# Replacement scan of a 93-residue minibinder against an acyltransferase from Pseudomonadota

Target, possibly one domain of the full protein: MQISRSAKLDLTNPRGIHIGDRTLVSFDAAILSHDFVGNRHLDTWIGANCFIGARVVIMPGVRVGDHSVIGAGSVVTRDIPAHSLAMGNPARVVREGIMTARWGIMDPRVLAREGLVLPGTAQPS

Starting design: HENLVIKIYDIFRQYIVELDERSGLDDDKLDEMFARVFNISDDAFEEIRKSSDSEEILKERVEKFIKLMKEFASDENKELKEEVIKIIEKLLQ

Backbone model:
């Protein structure tokens, strides 16, 4: 996995942050695992082969499914299903059925190299 | 300036994919190139965001980053290298 040094991983509960294999966390993204209002640790899970865009915020306790892309600047307050493109503040799923290779790459050429197929009728944008 | 680093990084992720398609890379080389382009971009992002320097100094740091990324573009496929450099130059307009 590739995690930017500018990414902010919640150091108050680092064991509560789970990031799957071959996921990329881009610049200035924040991944939180501590609910300071309730003063509790909530495990936050990001799947494999995801792309977490620049300046994304992942709230404590959120699960992002495998093969998902979170658009830059999004604030993820609820779980994101696998194979999803999500964006916004709060983030919404805007496309389902995507497939990603390593580092969240959606390019069909890289998918073909890894033997991956689209899980449905996903449309590239 | 930070947004430019982000955009150029994204372009070079695609450049590596295209280089693999045209020239063939083994998995270790592919992973090495993805790691290196990420690290160059990550260094640049840190230098630019830490700066309280003048617009002139920030411009110099962006130019340094762009030079490093142009050097990263391999002569292994000269046509593709020229294509990616043209894309970068359009972004700078």
């Amino acid at each position: 996995m590739q995690i930017s040094r500018s990414a902010k991983l919640d150091l108050t509960n680092p064991r509560g942050i789970h990031i799957g294999d071959r996921t990329l966390v881009s610049f200035d993204a924040a991944i939180l695992s501590h609910d300071f209002v309730g003063n509790r640790h909530l495990d936050t899970w990001i799947g494999a082969n995801c792309f977490i865009g620049a300046r994304v915020v992942i709230m404590p306790g959120v699960r992002v499914g495998d093969h998902s892309v979170i658009g830059a600047g999004s604030v993820v307050t609820r779980d994101i299903p696998a194979h999803s493109l999500a964006m916004g503040n709060p983030a919404r799923v805007v496309r389902e059925g995507i497939m990603t290779a390593r580092w969240g790459i959606m390019d069909p050429r890289v998918l073909a190299r890894e033997g991956l197929v689209l899980p449905g009728t996903a449309q590239p944008s | 300036h930070e947004n430019l680093v982000i955009k150029i990084y994204d372009i070079f992720r695609q450049y590596i994919v295209e280089l693999d398609e045209r020239s063939g890379l083994d998995d270790d080389k592919l992973d090495e190139m993805f790691a290196r382009v990420f690290n160059i971009s990550d260094d640049a992002f840190e230098e630019i965001r830490k700066s309280s320097d003048s617009e002139e100094i920030l411009k110099e740091r962006v130019e340094k980053f762009i030079k490093l990324m142009k050097e990263f573009a391999s002569d292994e496929n000269k046509e593709l290298k020229e294509e990616v450099i043209k894309i970068i130059e359009k972004l700078l307009q």

All structures, contacts and outcomes below were computed, with candidates scored on their predicted binding interfaces, and none was measured.

## 1. Asn3Glu, Leu30Phe, Phe34His, Asn77Tyr

The first candidate carried four replacements. On binder helix 1, Asn3 hydrogen-bonded to target Arg55. On helix 2, Leu30 lay against target Arg113, and Phe34 covered Trp103 and Ile105. Asn77, on helix 4, had no steady contact with the target.

The candidate was superior by the score and became the working design. Glu3 formed a salt bridge with Arg55, Phe30 moved onto Val110, and His34 kept Trp103 but lost Ile105. Tyr77 still had no steady contact. A full negative charge opposite Arg55 probably suited that site better than a neutral amide, though the four changes were not separated.

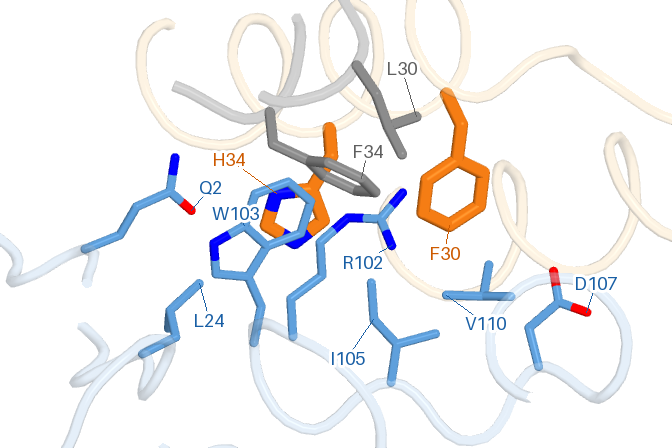
Phe34His and Leu30Phe, with the old side chains in gray, the new ones in orange and target residues including Trp103, Ile105 and Val110 in blue. Each close-up shows one of several predicted models, with close polar atoms joined by dashes; the description keeps to bonds found in a majority of the models.

## 2. Phe30Tyr, Phe38Leu, Asp43Thr, Glu46Lys

All four replacements fell on helix 2. Phe30 rested on target Val110, and Phe38 filled a site formed by Gln2, Ile3, Ser4, Leu24 and Phe27. Asp43 held a salt bridge with target Arg5, while Glu46 made only slight contact with Arg5 and Ser6.

This candidate scored far below the working design, which was kept. Its binding pose was not predicted with confidence, so no new contacts can be read. Threonine has no charge to pair with Arg5, which may have contributed.

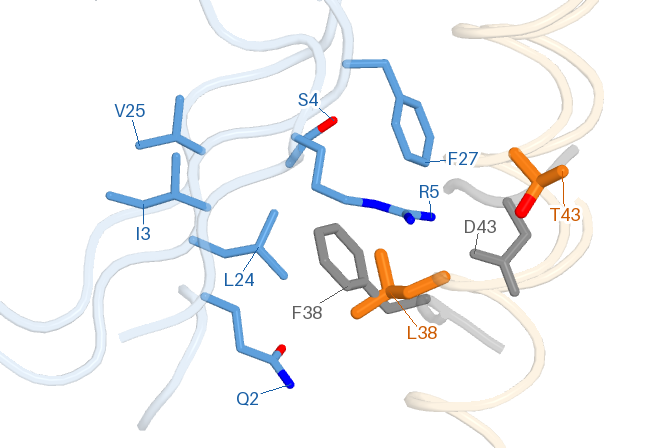
Phe38Leu and Asp43Thr laid onto the earlier design's pose, near target residues including Arg5, Leu24 and Phe27.

## 3. Ile6Val, Arg13Phe, Arg49Lys

Ile6 on helix 1 touched target Phe27 and Ala54. Arg13, on the same helix, lay against Phe51, and its side chain hydrogen-bonded to the backbone of Trp103. On helix 2, Arg49 paired with Asp28 despite sitting close to the target's Lys8.

By the score, the candidate was far inferior, and the working design stood. Val6 and Lys49 retained their predecessors' contacts. Phe13 instead covered Trp103 and Ile105, and Phe30 lost Val110. Phenylalanine's side chain cannot hydrogen-bond, so the missing link to Trp103 is a plausible, unisolated cause.

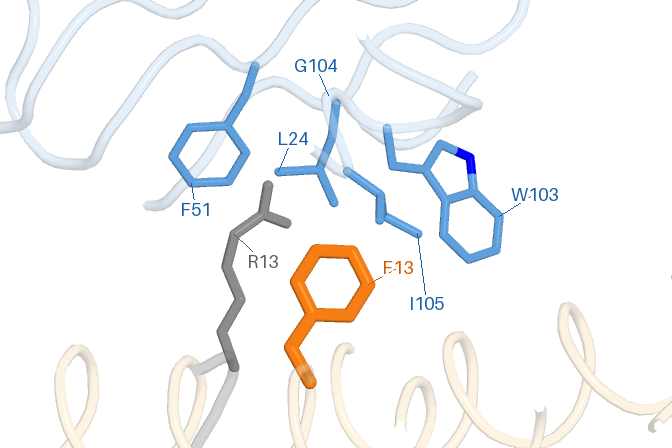
Arg13Phe beside target residues Leu24, Phe51, Trp103, Gly104 and Ile105.

## 4. Glu21Val, Asp27Arg, Phe30Ile, Phe38Ile

Glu21, near the end of helix 1, made light contact with target Arg109. On helix 2, Asp27 formed a salt bridge with Arg113, Phe30 met Val110, and Phe38 occupied its site around Leu24 and Phe27.

The result was far below the working design, which did not change. The candidate's placement was too uncertain to show what the new residues touched. Asp27Arg would have set a positive charge toward the positive Arg113, a likely penalty, but the two lost aromatic rings could also have mattered.

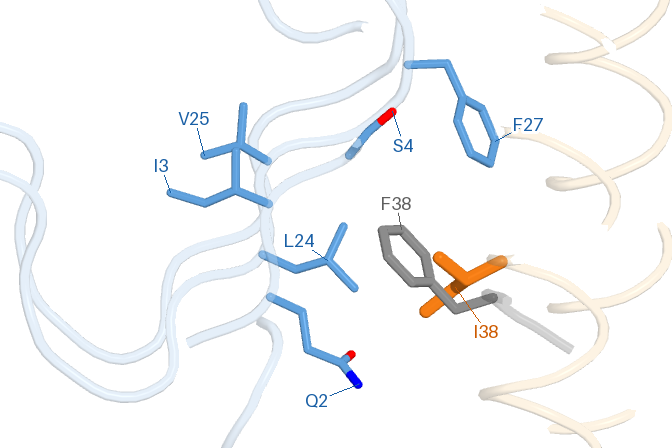
Phe38Ile laid onto the earlier design's pose, among target residues including Gln2, Leu24 and Phe27.

## 5. Asp20Ser, Asp27Glu, Phe38His, Asp42Glu

Asp20 on helix 1 and Asp27 on helix 2 both formed salt bridges with target Arg113. Phe38 sat in its site around Phe27. Asp42, also on helix 2, contacted Ser4, Arg5 and Phe27, with hydrogen bonds to Ser4 and the backbone of Arg5 and a salt bridge to Arg5.

The candidate was inferior by the score, and the working design remained. Ser20 hardly met Arg113, and Glu27 paired with Arg102 instead. His38 hydrogen-bonded to Ser4 but lost Ile3 and Leu24. Glu42 kept its salt bridge and added hydrogen bonds to Ser6. Elsewhere, Glu3 lost its salt bridge with Arg55. Uncharged Ser20 could not replace the pairing of Asp20, one possible reason among several.

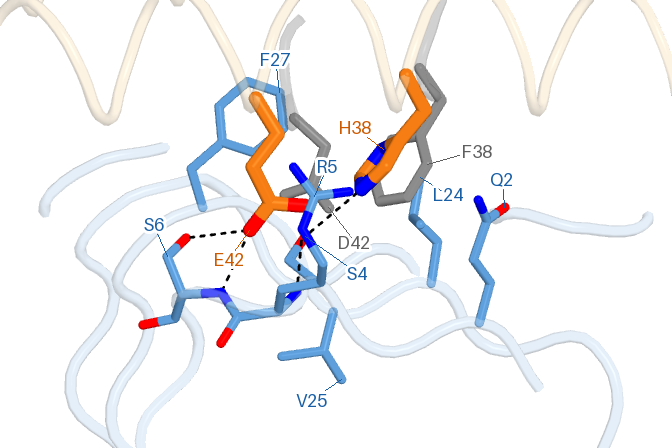
Asp42Glu and Phe38His with target residues including Ser4, Arg5, Ser6 and Phe27.

## 6. Arg13Pro, Glu21Arg, Asp27Trp, Ser41Ile

Two replacements were on helix 1: at Arg13, which linked to target Phe51 and the Trp103 backbone, and at Glu21, lightly touching Arg109. The others were on helix 2, where Asp27 bridged to Arg113 and Ser41 rested on Phe27.

This candidate landed far below the working design, so nothing was carried forward. The model gave no reliable pose from which to read contacts. Tryptophan at 27 removed the negative charge that had faced Arg113, which may be part of the explanation.

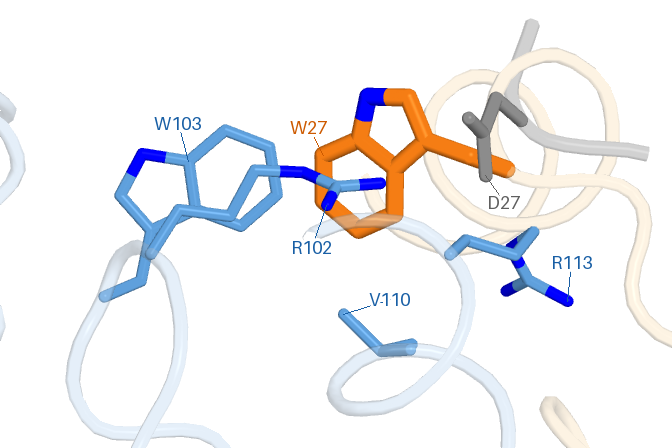
Asp27Trp laid onto the earlier design's pose, near target residues Arg102, Trp103, Val110 and Arg113.

## 7. Glu2Arg, Phe30Tyr, Phe45Met, Glu46Asp

Glu2, at the start of helix 1, formed a salt bridge with target Arg55. On helix 2, Phe30 met Val110, Phe45 covered Ser6, Phe27 and Asp28, and Glu46 lightly contacted Arg5 and Ser6.

Scoring put the candidate far below the working design, which was retained. Arg2 switched to a salt bridge with target Asp28, Tyr30 touched both Ile105 and Val110, and Asp46 lay against Arg5. Met45, however, kept only Phe27. Losing the aromatic ring at 45 may have thinned that contact, although the effect was not isolated.

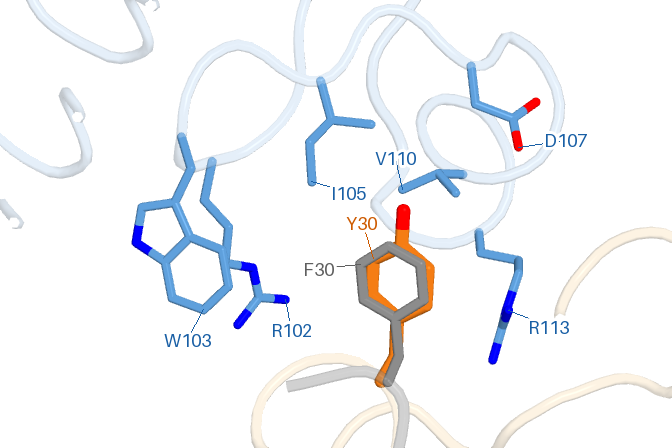
Phe30Tyr among target residues including Trp103, Ile105 and Val110.

## 8. Glu2Ala, Asp10Asn, Leu25Asn

Glu2 again stood in its salt bridge with target Arg55. Asp10, also on helix 1, had no steady target contact. Leu25, in the loop between helices 1 and 2, hydrogen-bonded to Arg113 through its own backbone.

The candidate was inferior, and the working design went unchanged. Ala2 met Arg55 only weakly, and Asn10 grazed Phe51. Asn25 lay against Arg113, but the backbone hydrogen bond was gone. Alanine cannot carry the charge that paired with Arg55, so that loss may have contributed alongside the change in the loop.

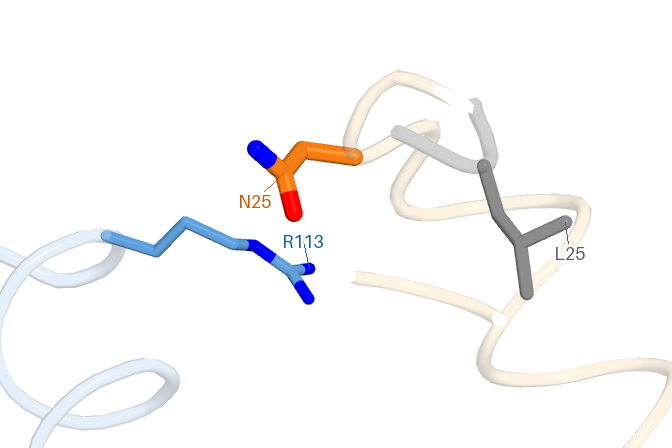
Leu25Asn at target Arg113, with the old binder laid onto the new pose.

## 9. Asp31Glu, Ala35Met, Asp42Val

These replacements lined helix 2. Asp31 formed a salt bridge with target Arg102 and touched Trp103. Ala35 had slight contact with Gln2, and Asp42 joined Ser4, Arg5 and Phe27 through its polar and charged contacts.

Far inferior by the score, the candidate left the working design in place. Its interface could not be modelled confidently. Valine cannot provide the hydrogen bonds or charge that Asp42 offered, a reasonable but unproven source of the loss.

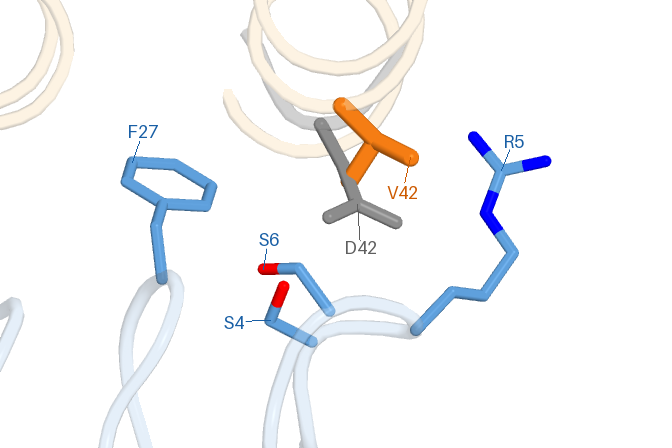
Asp42Val laid onto the earlier design's pose, near target residues Ser4, Arg5, Ser6 and Phe27.

## 10. Val17Arg, Ala35Gln, Asp42His

Val17 on helix 1 lightly touched target Asp107. On helix 2, Ala35 had its minor contact with Gln2, while Asp42 kept its hydrogen bonds and salt bridge at Ser4 and Arg5.

The score fell far below that of the working design, which continued unchanged. No dependable set of new contacts emerged. Histidine lacks the negative charge that Asp42 presented to Arg5, so weaker pairing there is one candidate cause.

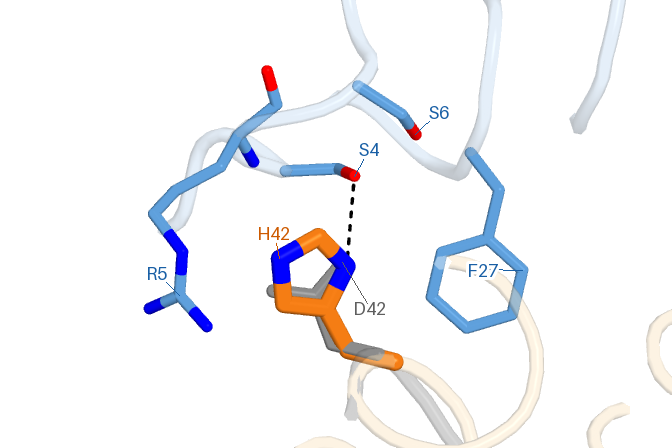
Asp42His with target residues Ser4, Arg5, Ser6 and Phe27.

## 11. Glu2Lys, Phe30Gly, Phe38Leu

Glu2 on helix 1 paired with target Arg55. On helix 2, Phe30 covered Val110, and Phe38 reached Gln2, Ile3, Ser4, Leu24 and Phe27.

The candidate was far inferior to the working design, which was kept. Its predicted pose was again too unsure to interpret. Glycine has no side chain with which to cover Val110, which may have hurt, but the lysine near Arg55 and the smaller leucine are equally untested alone.

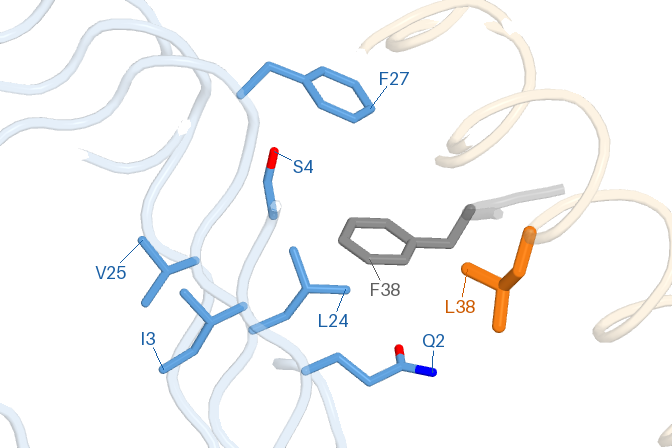
Phe38Leu laid onto the earlier design's pose, among target residues including Ile3, Leu24 and Phe27.

## 12. Glu2Asn, Asp10Glu, Leu25Glu, Glu46Asp

Glu2 bridged to target Arg55, and Asp10 lacked a steady partner. Leu25 supplied its backbone hydrogen bond to Arg113 from the loop, while Glu46 on helix 2 lightly met Arg5 and Ser6.

This combination scored far below the working design and was not adopted. Without a confident pose for the candidate, the contacts do not explain the size of the drop or single out a replacement.

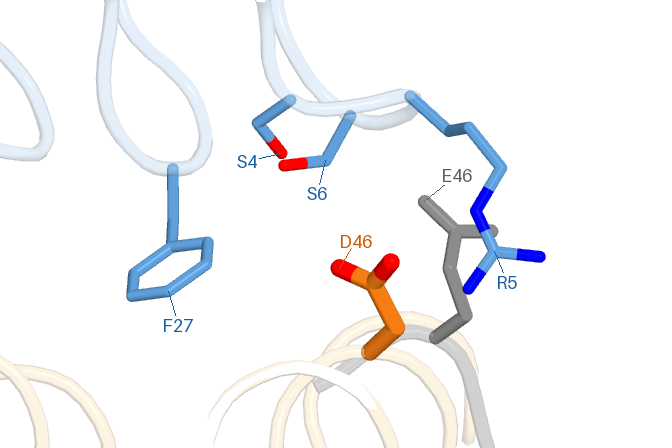
Glu46Asp laid onto the earlier design's pose, near target residues Ser4, Arg5, Ser6 and Phe27.

## 13. Glu3Val, Asp20Glu, Ala35Lys

On helix 1, Glu3 formed a salt bridge with target Arg55 and Asp20 formed one with Arg113. Ala35, on helix 2, was in slight contact with Gln2.

The candidate was inferior by the score, leaving the working design as it was. Glu20 preserved the salt bridge with Arg113, and Lys35 made only minor contacts with Gln2 and Trp103. Val3 scarcely touched Arg55. Ile6 also lost Phe27, and Leu25 lost its backbone hydrogen bond. Removing the charge at position 3 is a likely contributor.

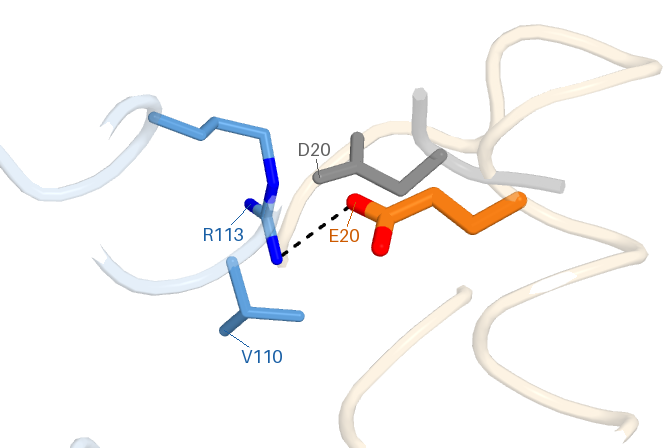
Asp20Glu near target residues Val110 and Arg113, with the old binder laid onto the new pose.

## 14. Tyr9Phe, Glu21Tyr, Asp42Glu

Tyr9 on helix 1 rested on target Phe27, and Glu21 lightly met Arg109. Asp42 on helix 2 contacted Ser4, Arg5 and Phe27, including a salt bridge with Arg5.

The candidate scored above the working design and replaced it. Phe9 covered Leu24 as well as Phe27, and Tyr21 lay against Arg109. Glu42 kept its hydrogen bonds to Ser4 and the Arg5 backbone but lost the salt bridge. Nearby, Val17 gained Ile105. The broader nonpolar contact of Phe9 may have helped, but the replacements were not tested apart.

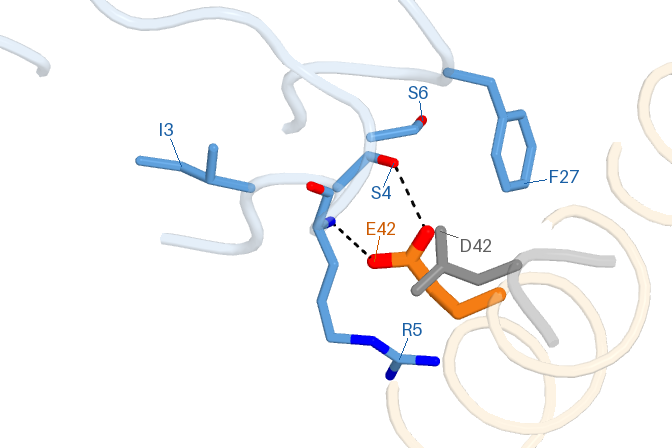
Asp42Glu among target residues including Ser4, Arg5 and Phe27.

## 15. Asp10Ile, Asp43Ser, Arg49Tyr

Asp10 on helix 1 slightly touched target Phe51. On helix 2, Asp43 paired with Arg5, and Arg49 formed a salt bridge with Asp28 while lying near the target's positive Lys8 and Arg55.

By the score, this candidate was far inferior, and the working design persisted. Its new contacts could not be assigned reliably. Serine and tyrosine both lack the charges that had paired with Arg5 and Asp28, so losing one or both salt bridges may underlie the drop.

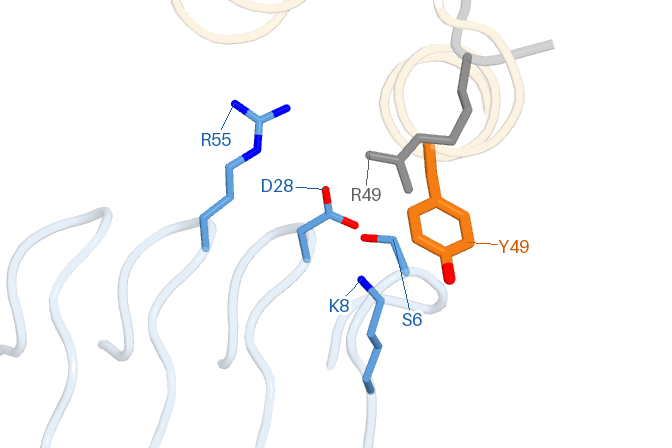
Arg49Tyr laid onto the earlier design's pose, near target residues Ser6, Lys8, Asp28 and Arg55.

## 16. Asp10Glu, Ser41Ala, Phe45Tyr

Asp10 on helix 1 had only its slight contact with target Phe51. On helix 2, Ser41 rested on Phe27, and Phe45 covered Ser6, Phe27 and Asp28.

The candidate was superior by the score and became the working design. Glu10 and Ala41 kept the contacts of the residues they replaced. Tyr45 did too, and added a hydrogen bond to Asp28. Glu2, however, lost its salt bridge with Arg55. Tyrosine's combination of aromatic ring and polar hydroxyl plausibly suited this mixed site, though its companions may also have contributed.

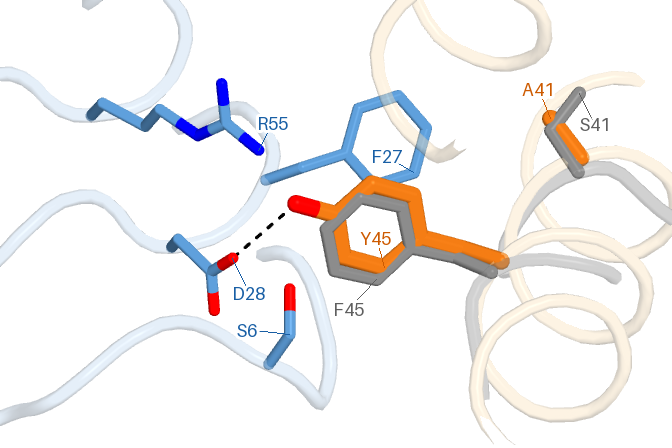
Phe45Tyr and Ser41Ala with target residues Ser6, Phe27, Asp28 and Arg55.

## Final design and what the target favors

The last working design was the best overall, and far superior to the starting design by the score.

Final design: HEELVIKIFEIFRQYIVELDYRSGLDDDKFDEMHARVFNIAEDAYEEIRKSSDSEEILKERVEKFIKLMKEFASDEYKELKEEVIKIIEKLLQ

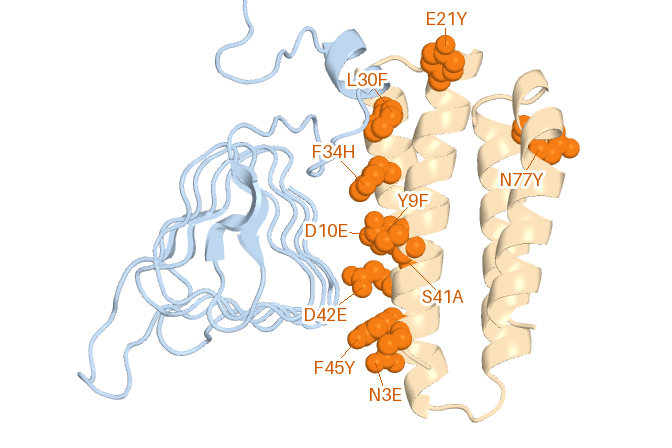
The whole final complex, with the target in pale blue, the binder in pale orange and the side chains that differ from the start as orange spheres.

The predictions favor a binder that joins nonpolar contacts to well-placed charges. Phe9 and Phe38 cover the target's Leu24 and Phe27, while Phe30 meets Trp103 and Ile105. At 38, leucine, isoleucine and histidine appeared only in inferior candidates, always with other changes. Position 45 favors an aromatic residue, with tyrosine also reaching Asp28. Position 41 accepted small serine or alanine, and isoleucine appeared only in a far inferior candidate.

Acidic side chains suit the arginine-rich surface: Glu3 faces Arg55, Glu18 Arg109, Asp20 Arg113, Asp27 Arg102 and Arg113, Asp31 Arg102, and Asp43 Arg5. Position 42 worked as aspartate or glutamate. Arg13 and Arg49 are the useful positive exceptions, reaching the Trp103 backbone and Asp28. The Leu25 backbone hydrogen bond to Arg113 also seems worth keeping, since it was missing from three inferior candidates.

The cautions are to avoid positive charge facing the target's arginines, loss of acidic partners, and shrinking the aromatic side chains at 30, 38 and 45. Because replacements were always tested in groups, these remain predicted preferences, not proven effects of single residues.